# A nanobody against a flavodoxin-like protein, one mutation at a time

The target was a flavodoxin-like domain-containing protein from Thermoprotei. The site combined the face of a helix with neighbouring loops, and the binder was a 115-residue nanobody.

Target sequence: MPKLKKIILVTATHHPYHNLWSKLAEEIASKHNVELEVKHEDYVFLIEHGDTDEYGMAWVPQILAEFDDGTIKVLLSQLPLNEALQPDAEKAIEIMTEKIKKYEGKS

Starting nanobody: QLQLVESGGGLVQAGGSMRLSCAASRNTGGYLVGWHRQAPGKQRELVAKIYGELIIYADSVKGRFTISRDNTKNTVYLQMNSLKVEDTAVYYCAAFNMFFGEYYWGQGTQVTVSS

Co-folded model of the target and the binder:
């Protein structure tokens, strides 16, 4: 069964949400006691491993997980919003936690 | 702003070859550029995409189609070999800004493969 090995944030420092995505990535990595790797404007990595829209195009930022079997899965590619249309950090952590459980729970 | 114009489509016999061109109004080197297609009654689907030296193909066209870019002509090509009837579609060129999340689409060119 694969175990979470590290969290990967692909971001751009001048992106309007860079600081929020960085805090989310730090939080999920800390919660699972794993390393955080930050990749800056690594568009090739996102094209190879990231979420894509219905037309197959990838975007920044995204948070991904690497597992000990070498697989890479997307944890978060869009910020969830609360009822006030503000980023919902608690929901973002919940989404990523559930995805980690799903990928580790495969039997 | 960024404008894309496809050309090179038409009627071709199964097993034949055809090259599509996507002329851009300026350099596309900073964009994720793709060829897409839409067959009658189907959703538009990615055929191939290129970013710098990275090239990715849909499984259905791998080994038969080649995407390439000529930055001196601001043009992206799709070489289609060993064409099949199921390749019949309108082919679209797209450029996507991965930072701003913005698409620029061409108008499309019809490719019809007869048996």

The target's helix presented Tyr43, Val44, Ile47 and Glu48, while its loops supplied His14, His15 and much of the stretch from Thr52 to Val60. The nanobody met them with its framework and its binding loops, CDR1, CDR2 and CDR3. Numbering runs sequentially along each chain rather than following an antibody scheme.

All structures and binding changes here were computed, not measured. Each mutation was made in the working design, meaning the best so far, and judged against it.

## 1. Arginine in place of Phe96

The nanobody carrying arginine in place of Phe96 was predicted to fall far short of the starting design. In CDR3, the phenylalanine had rested against the target's Met57, whereas the variant could not be placed reliably. A charged group probably made a poor partner for that nonpolar side chain.

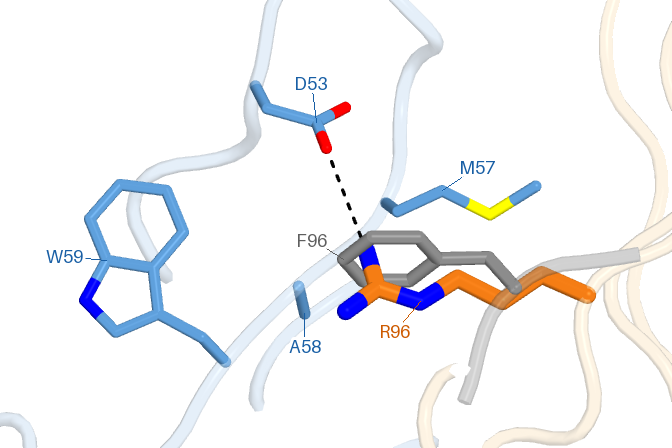
Arginine (orange) in place of Phe96 (gray), with the target's Asp53, Met57, Ala58 and Trp59 in blue. Throughout, dashed lines are the polar contacts of just the one model drawn; a bond that most other predictions lack is treated as absent in the text.

## 2. Serine in place of Lys49

With serine in place of Lys49, predicted affinity dropped sharply. This CDR2 lysine had hydrogen-bonded to the backbone of the target's Gly56. Serine was probably too short to reach, though the modelled complex was too uncertain to confirm that.

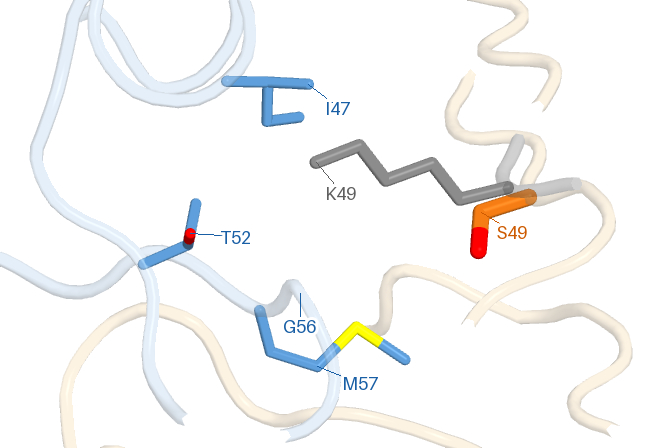
Serine in place of Lys49, overlaid on the earlier pose, with the target's Ile47, Thr52, Gly56 and Met57.

## 3. Leucine in place of Phe99

Leucine in place of Phe99 boosted predicted binding and joined the working design. The CDR3 phenylalanine had touched the target's Ala12, His14 and His15, while leucine kept only the histidines. The contacts alone did not explain the gain, but a smaller nonpolar side chain may have fitted more comfortably.

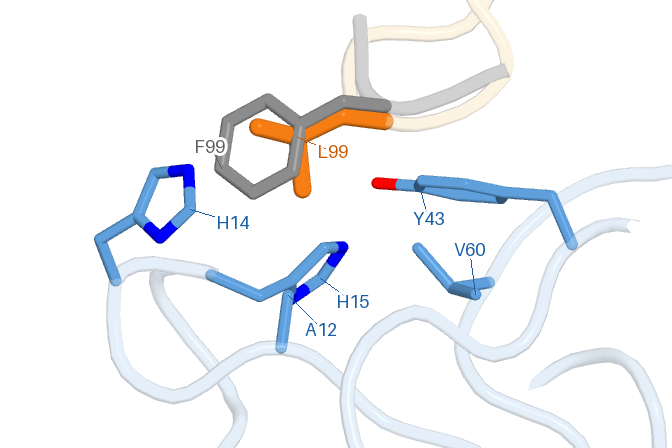
Leucine in place of Phe99, with the target's Ala12, His14, His15, Tyr43 and Val60.

## 4. Tryptophan in place of Leu99

The variant with tryptophan in place of Leu99 performed far worse in the prediction than the working design. Leucine's fit against the target's His14 and His15 gave way to an uncertain binding arrangement. Together with the preference for leucine over phenylalanine, this suggested limited room.

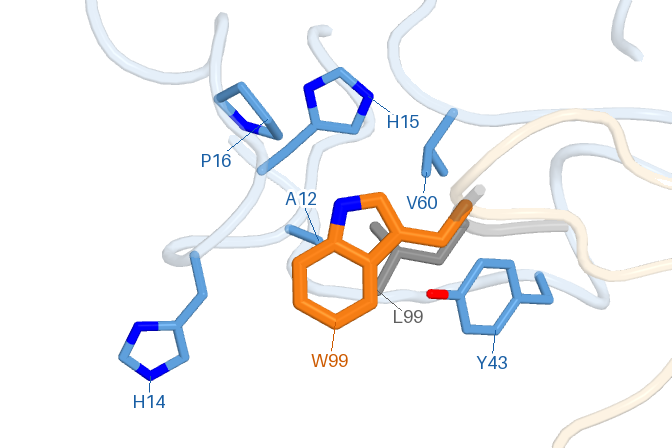
Tryptophan in place of Leu99, with target residues including His14, His15 and Pro16.

## 5. Lysine in place of Tyr103

Lysine in place of Tyr103 severely hindered modelled binding. The CDR3 tyrosine had hydrogen-bonded to the target's Asp53 and lain against Asp53, Tyr55 and Met57; no dependable complex emerged without it. Lysine can pair with aspartate, but it probably could not replace the ring's broad packing surface.

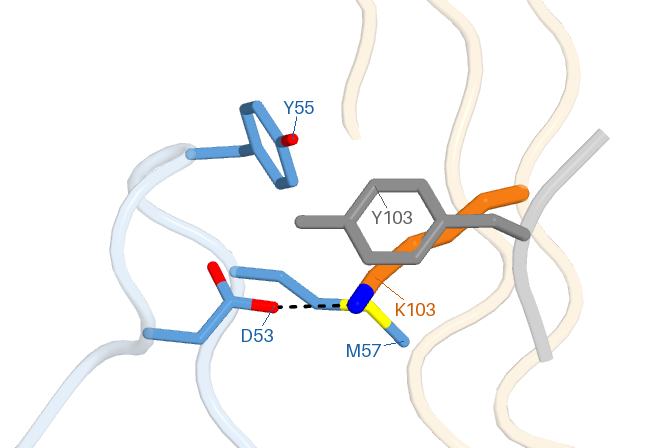
Lysine in place of Tyr103, with the target's Asp53, Tyr55 and Met57.

## 6. Alanine in place of Gly34

Next to the working design, the variant with alanine in place of Gly34 was predicted to bind far worse. Either residue at this CDR1 position only grazed the target's Met57, so the contacts offered no explanation. The added methyl group may have crowded neighbours within the nanobody.

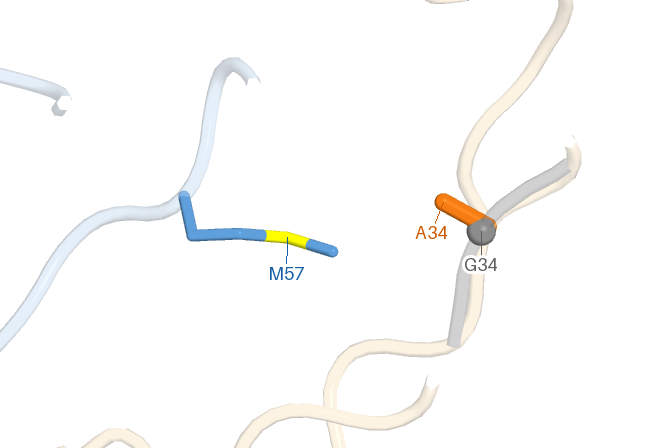
Alanine in place of Gly34, with the target's Met57.

## 7. Isoleucine in place of Phe96

The design carrying isoleucine in place of Phe96 badly underperformed the working design in computed binding. Without the ring that met the target's Met57, the nanobody's placement became uncertain. Being hydrophobic was apparently not enough, perhaps because a branched chain cannot mimic a flat aromatic face.

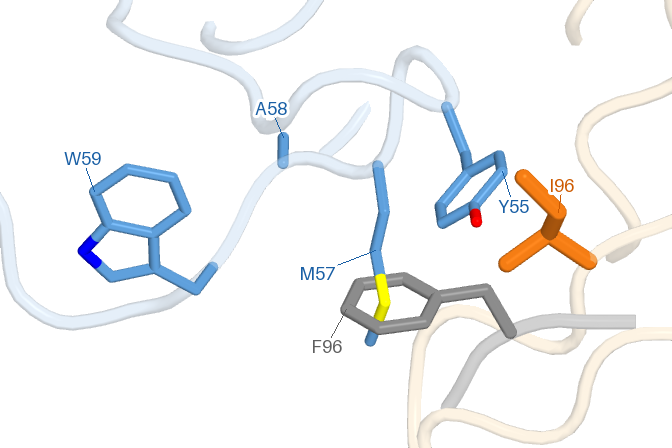
Isoleucine in place of Phe96, with the target's Tyr55, Met57, Ala58 and Trp59.

## 8. Arginine in place of Gly101

With arginine in place of Gly101, predicted affinity rose sharply, and the mutation was carried forward alongside Leu99. The CDR3 glycine had made no consistent contact, whereas arginine lay against the target's Trp59. Its positive charge may have been attracted to the aromatic ring, a cation–π interaction. The gain came although the nanobody's Leu54 lost touch with the target's Val44.

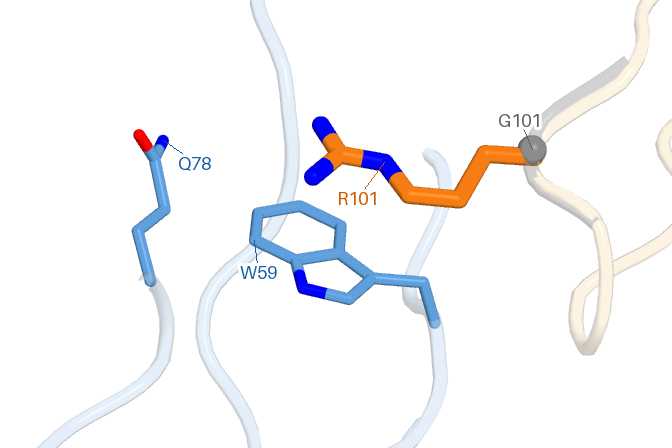
Arginine in place of Gly101, with the target's Trp59 and Gln78.

## 9. Valine in place of Leu32

Valine in place of Leu32 compromised predicted binding. The CDR1 leucine had bridged the target's Ile47 and Met57, but the shorter valine reached only Met57. The nanobody's Lys49 gained contact with Met57, and its Met98 with the target's Leu46 and Trp59, apparently without making up for the lost bridge.

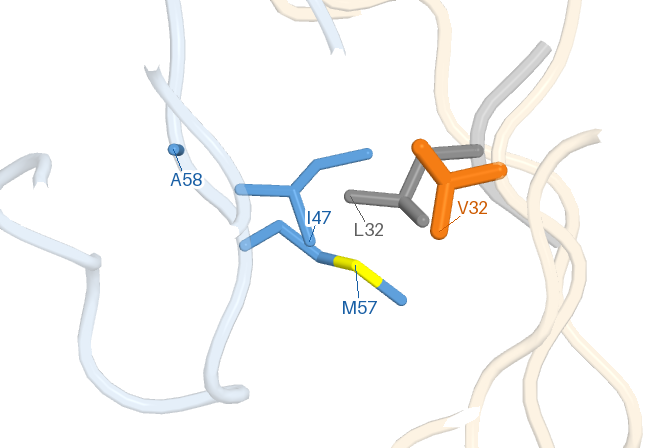
Valine in place of Leu32, with the target's Ile47, Met57 and Ala58.

## 10. Lysine in place of Met98

The variant with lysine in place of Met98 fared far worse in the prediction than the working design. The CDR3 methionine had nestled among the target's Tyr43, Ile47 and Ala58, with a backbone-to-backbone hydrogen bond to Val60. Lysine yielded no trustworthy arrangement, probably because burying a charge there was costly.

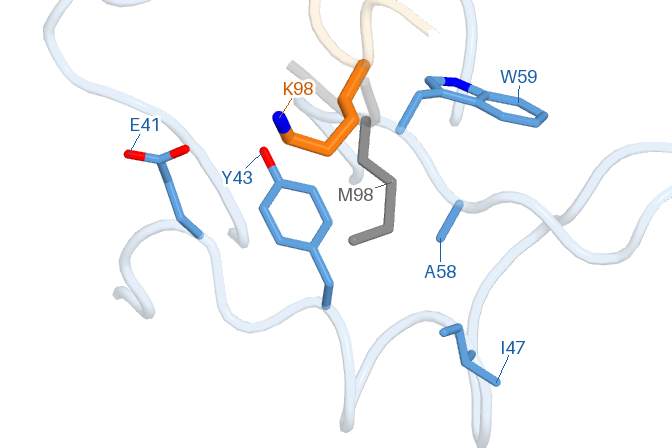
Lysine in place of Met98, with target residues including Tyr43, Ile47 and Ala58.

## 11. Tryptophan in place of Arg101

Tryptophan in place of Arg101 greatly hindered modelled binding. Like arginine, it leaned on the target's Trp59, and the nanobody's Leu54 even regained the target's Val44. Merely touching Trp59 therefore seemed insufficient, pointing to arginine's charge or flexibility as the useful feature.

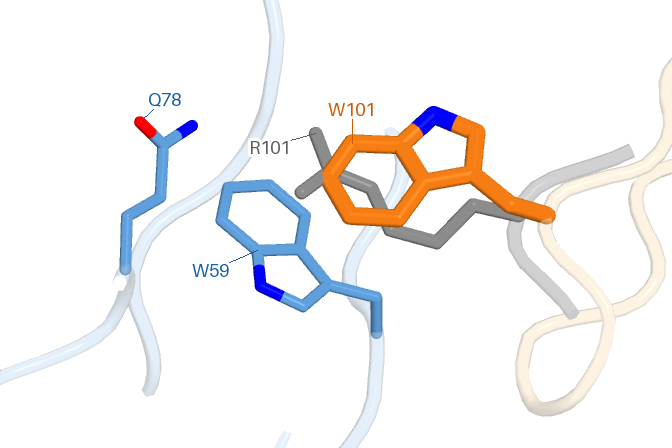
Tryptophan in place of Arg101, with the target's Trp59 and Gln78.

## 12. Tryptophan in place of Phe96

Compared with the working design, the variant with tryptophan in place of Phe96 was expected to bind far worse. The larger ring kept the contact with the target's Met57, touched Ala58 and hydrogen-bonded to the Ala58 backbone. These additions did not explain the loss, though extra bulk may have strained the fit.

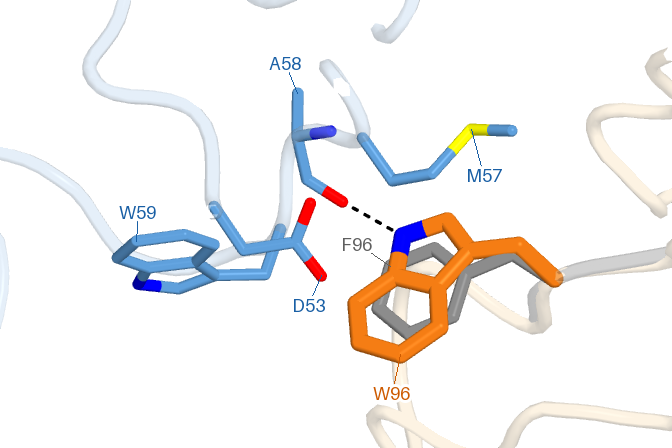
Tryptophan in place of Phe96, with the target's Asp53, Met57, Ala58 and Trp59.

## 13. Valine in place of Leu54

The nanobody carrying valine in place of Leu54 roughly matched the working design in predicted binding. This CDR2 position traded contact with the target's Ile47 and Glu48 for Val44, apparently an even exchange along the helix. Leucine stayed.

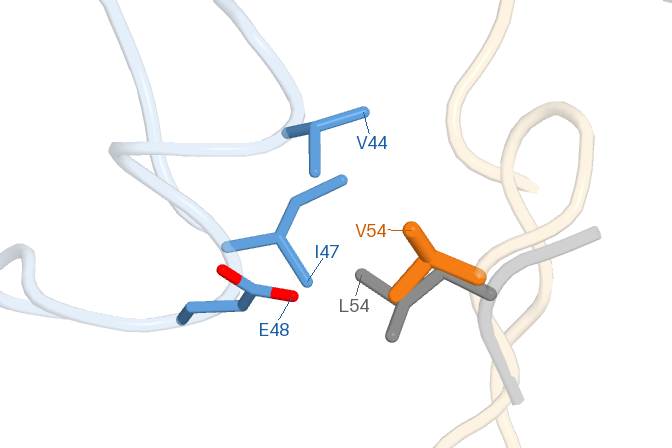
Valine in place of Leu54, with the target's Val44, Ile47 and Glu48.

## 14. Tyrosine in place of Phe96

With tyrosine in place of Phe96, computed affinity fell steeply. Tyrosine still met the target's Met57, and added packing and a backbone hydrogen bond at Ala58. The nanobody's Leu54 regained the target's Val44, but its framework His36 lost a hydrogen bond to the backbone of the target's Tyr55. Even an extra hydroxyl seemed to disturb a fit suited to phenylalanine.

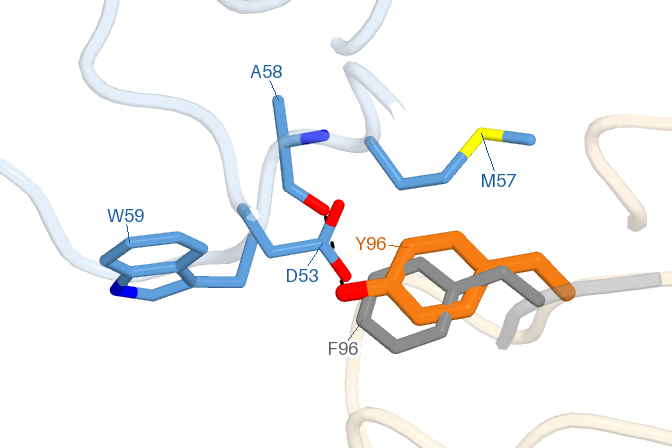
Tyrosine in place of Phe96, with the target's Asp53, Met57, Ala58 and Trp59.

## 15. Glutamate in place of Leu54

Glutamate in place of Leu54 weakened predicted binding. Leucine had touched the target's Ile47 and Glu48; glutamate touched Val44 and Glu48, while the nanobody's Ile56 picked up Ile47. Since valine had been tolerated, repulsion between the new negative charge and Glu48 was the likely cause.

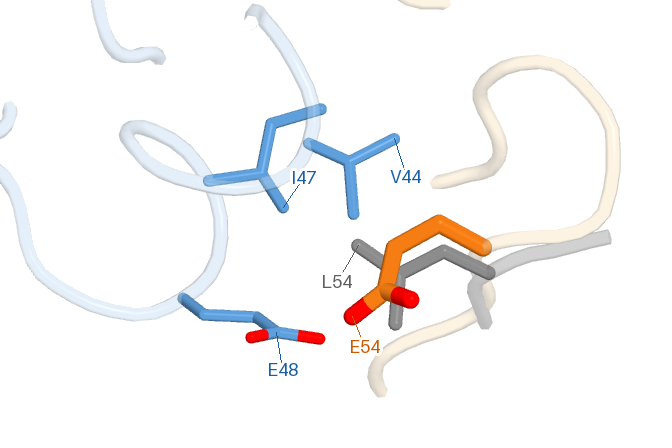
Glutamate in place of Leu54, with the target's Val44, Ile47 and Glu48.

## 16. Proline in place of Ile56

The variant with proline in place of the nanobody's Ile56 was predicted to perform far worse than the working design. Both residues merely brushed the target's Ile47, and the nanobody's Leu54 regained the target's Val44, so contacts left the drop unexplained. Proline's rigid ring may have distorted the CDR2 backbone.

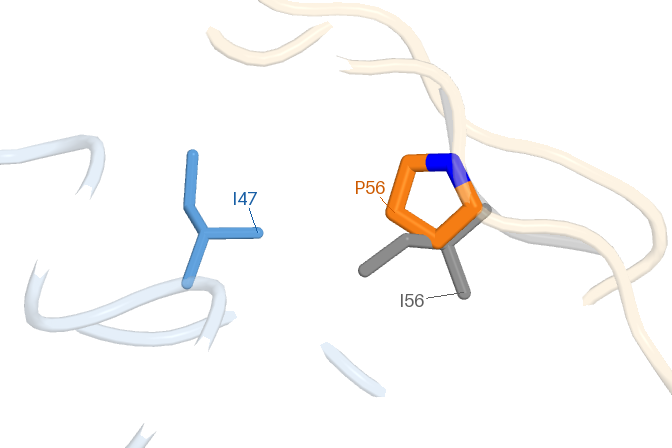
Proline in place of Ile56, with the target's Ile47.

## 17. Tyrosine in place of Leu32

Tyrosine in place of Leu32 hindered modelled binding. It kept the target's Met57 but exchanged Ile47 for Tyr43, and the changes spread. The nanobody's Lys49 and Phe100 gained packing against the target's Met57 and Pro16 respectively, and its Leu99 gained a backbone hydrogen bond to the target's His15.

Meanwhile, the nanobody's His36 lost its bond to the target's Tyr55, and its Tyr51 left the target's Val44 and Ile47. The bulky ring probably shifted the interface at the expense of the grip on the helix.

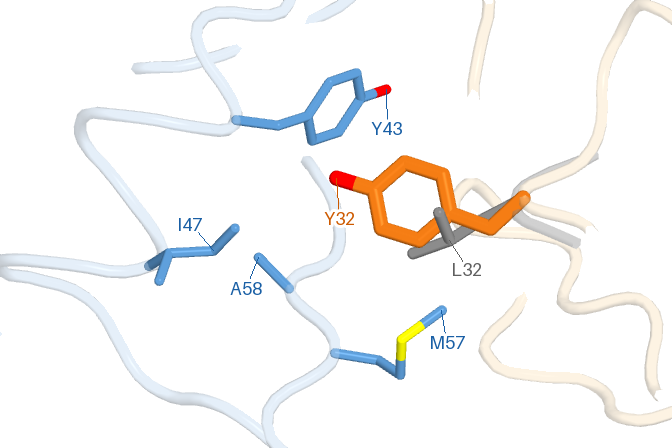
Tyrosine in place of Leu32, with the earlier nanobody overlaid on the new pose beside the target's Tyr43, Ile47, Met57 and Ala58.

## What this target wants from a binder

The best design overall carried leucine in place of Phe99 and arginine in place of Gly101. It had a confidently modelled interface and was predicted to bind far better than the start.

Final nanobody: QLQLVESGGGLVQAGGSMRLSCAASRNTGGYLVGWHRQAPGKQRELVAKIYGELIIYADSVKGRFTISRDNTKNTVYLQMNSLKVEDTAVYYCAAFNMLFREYYWGQGTQVTVSS

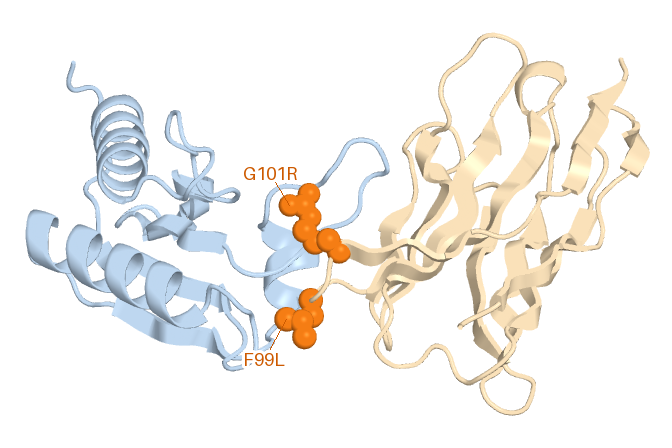
The final complex, with the target pale blue, the nanobody pale orange and its changed side chains, Leu99 and Arg101, as orange spheres.

The predictions favored closely fitted nonpolar side chains around the target's Ile47 and Met57: leucine at nanobody position 32, methionine at 98 and phenylalanine at 96, where every replacement tried fared far worse. They also favored a modestly sized leucine at 99 beside the target's histidines, and arginine at 101 against its Trp59.

The nanobody's Lys49 and Tyr103 appeared to anchor the target's loop through hydrogen bonds. Its Tyr51 lay on the helix and its framework His36, Arg44 and Trp105 met the target's Tyr55, although those positions were never varied. Position 54 accepted either leucine or valine.

The predictions argued against positive charge at 96, 98 or 103, negative charge at 54 and tryptophan at 99 or 101. They also favored keeping glycine at 34 and avoiding proline at 56, even though those positions hardly met the target.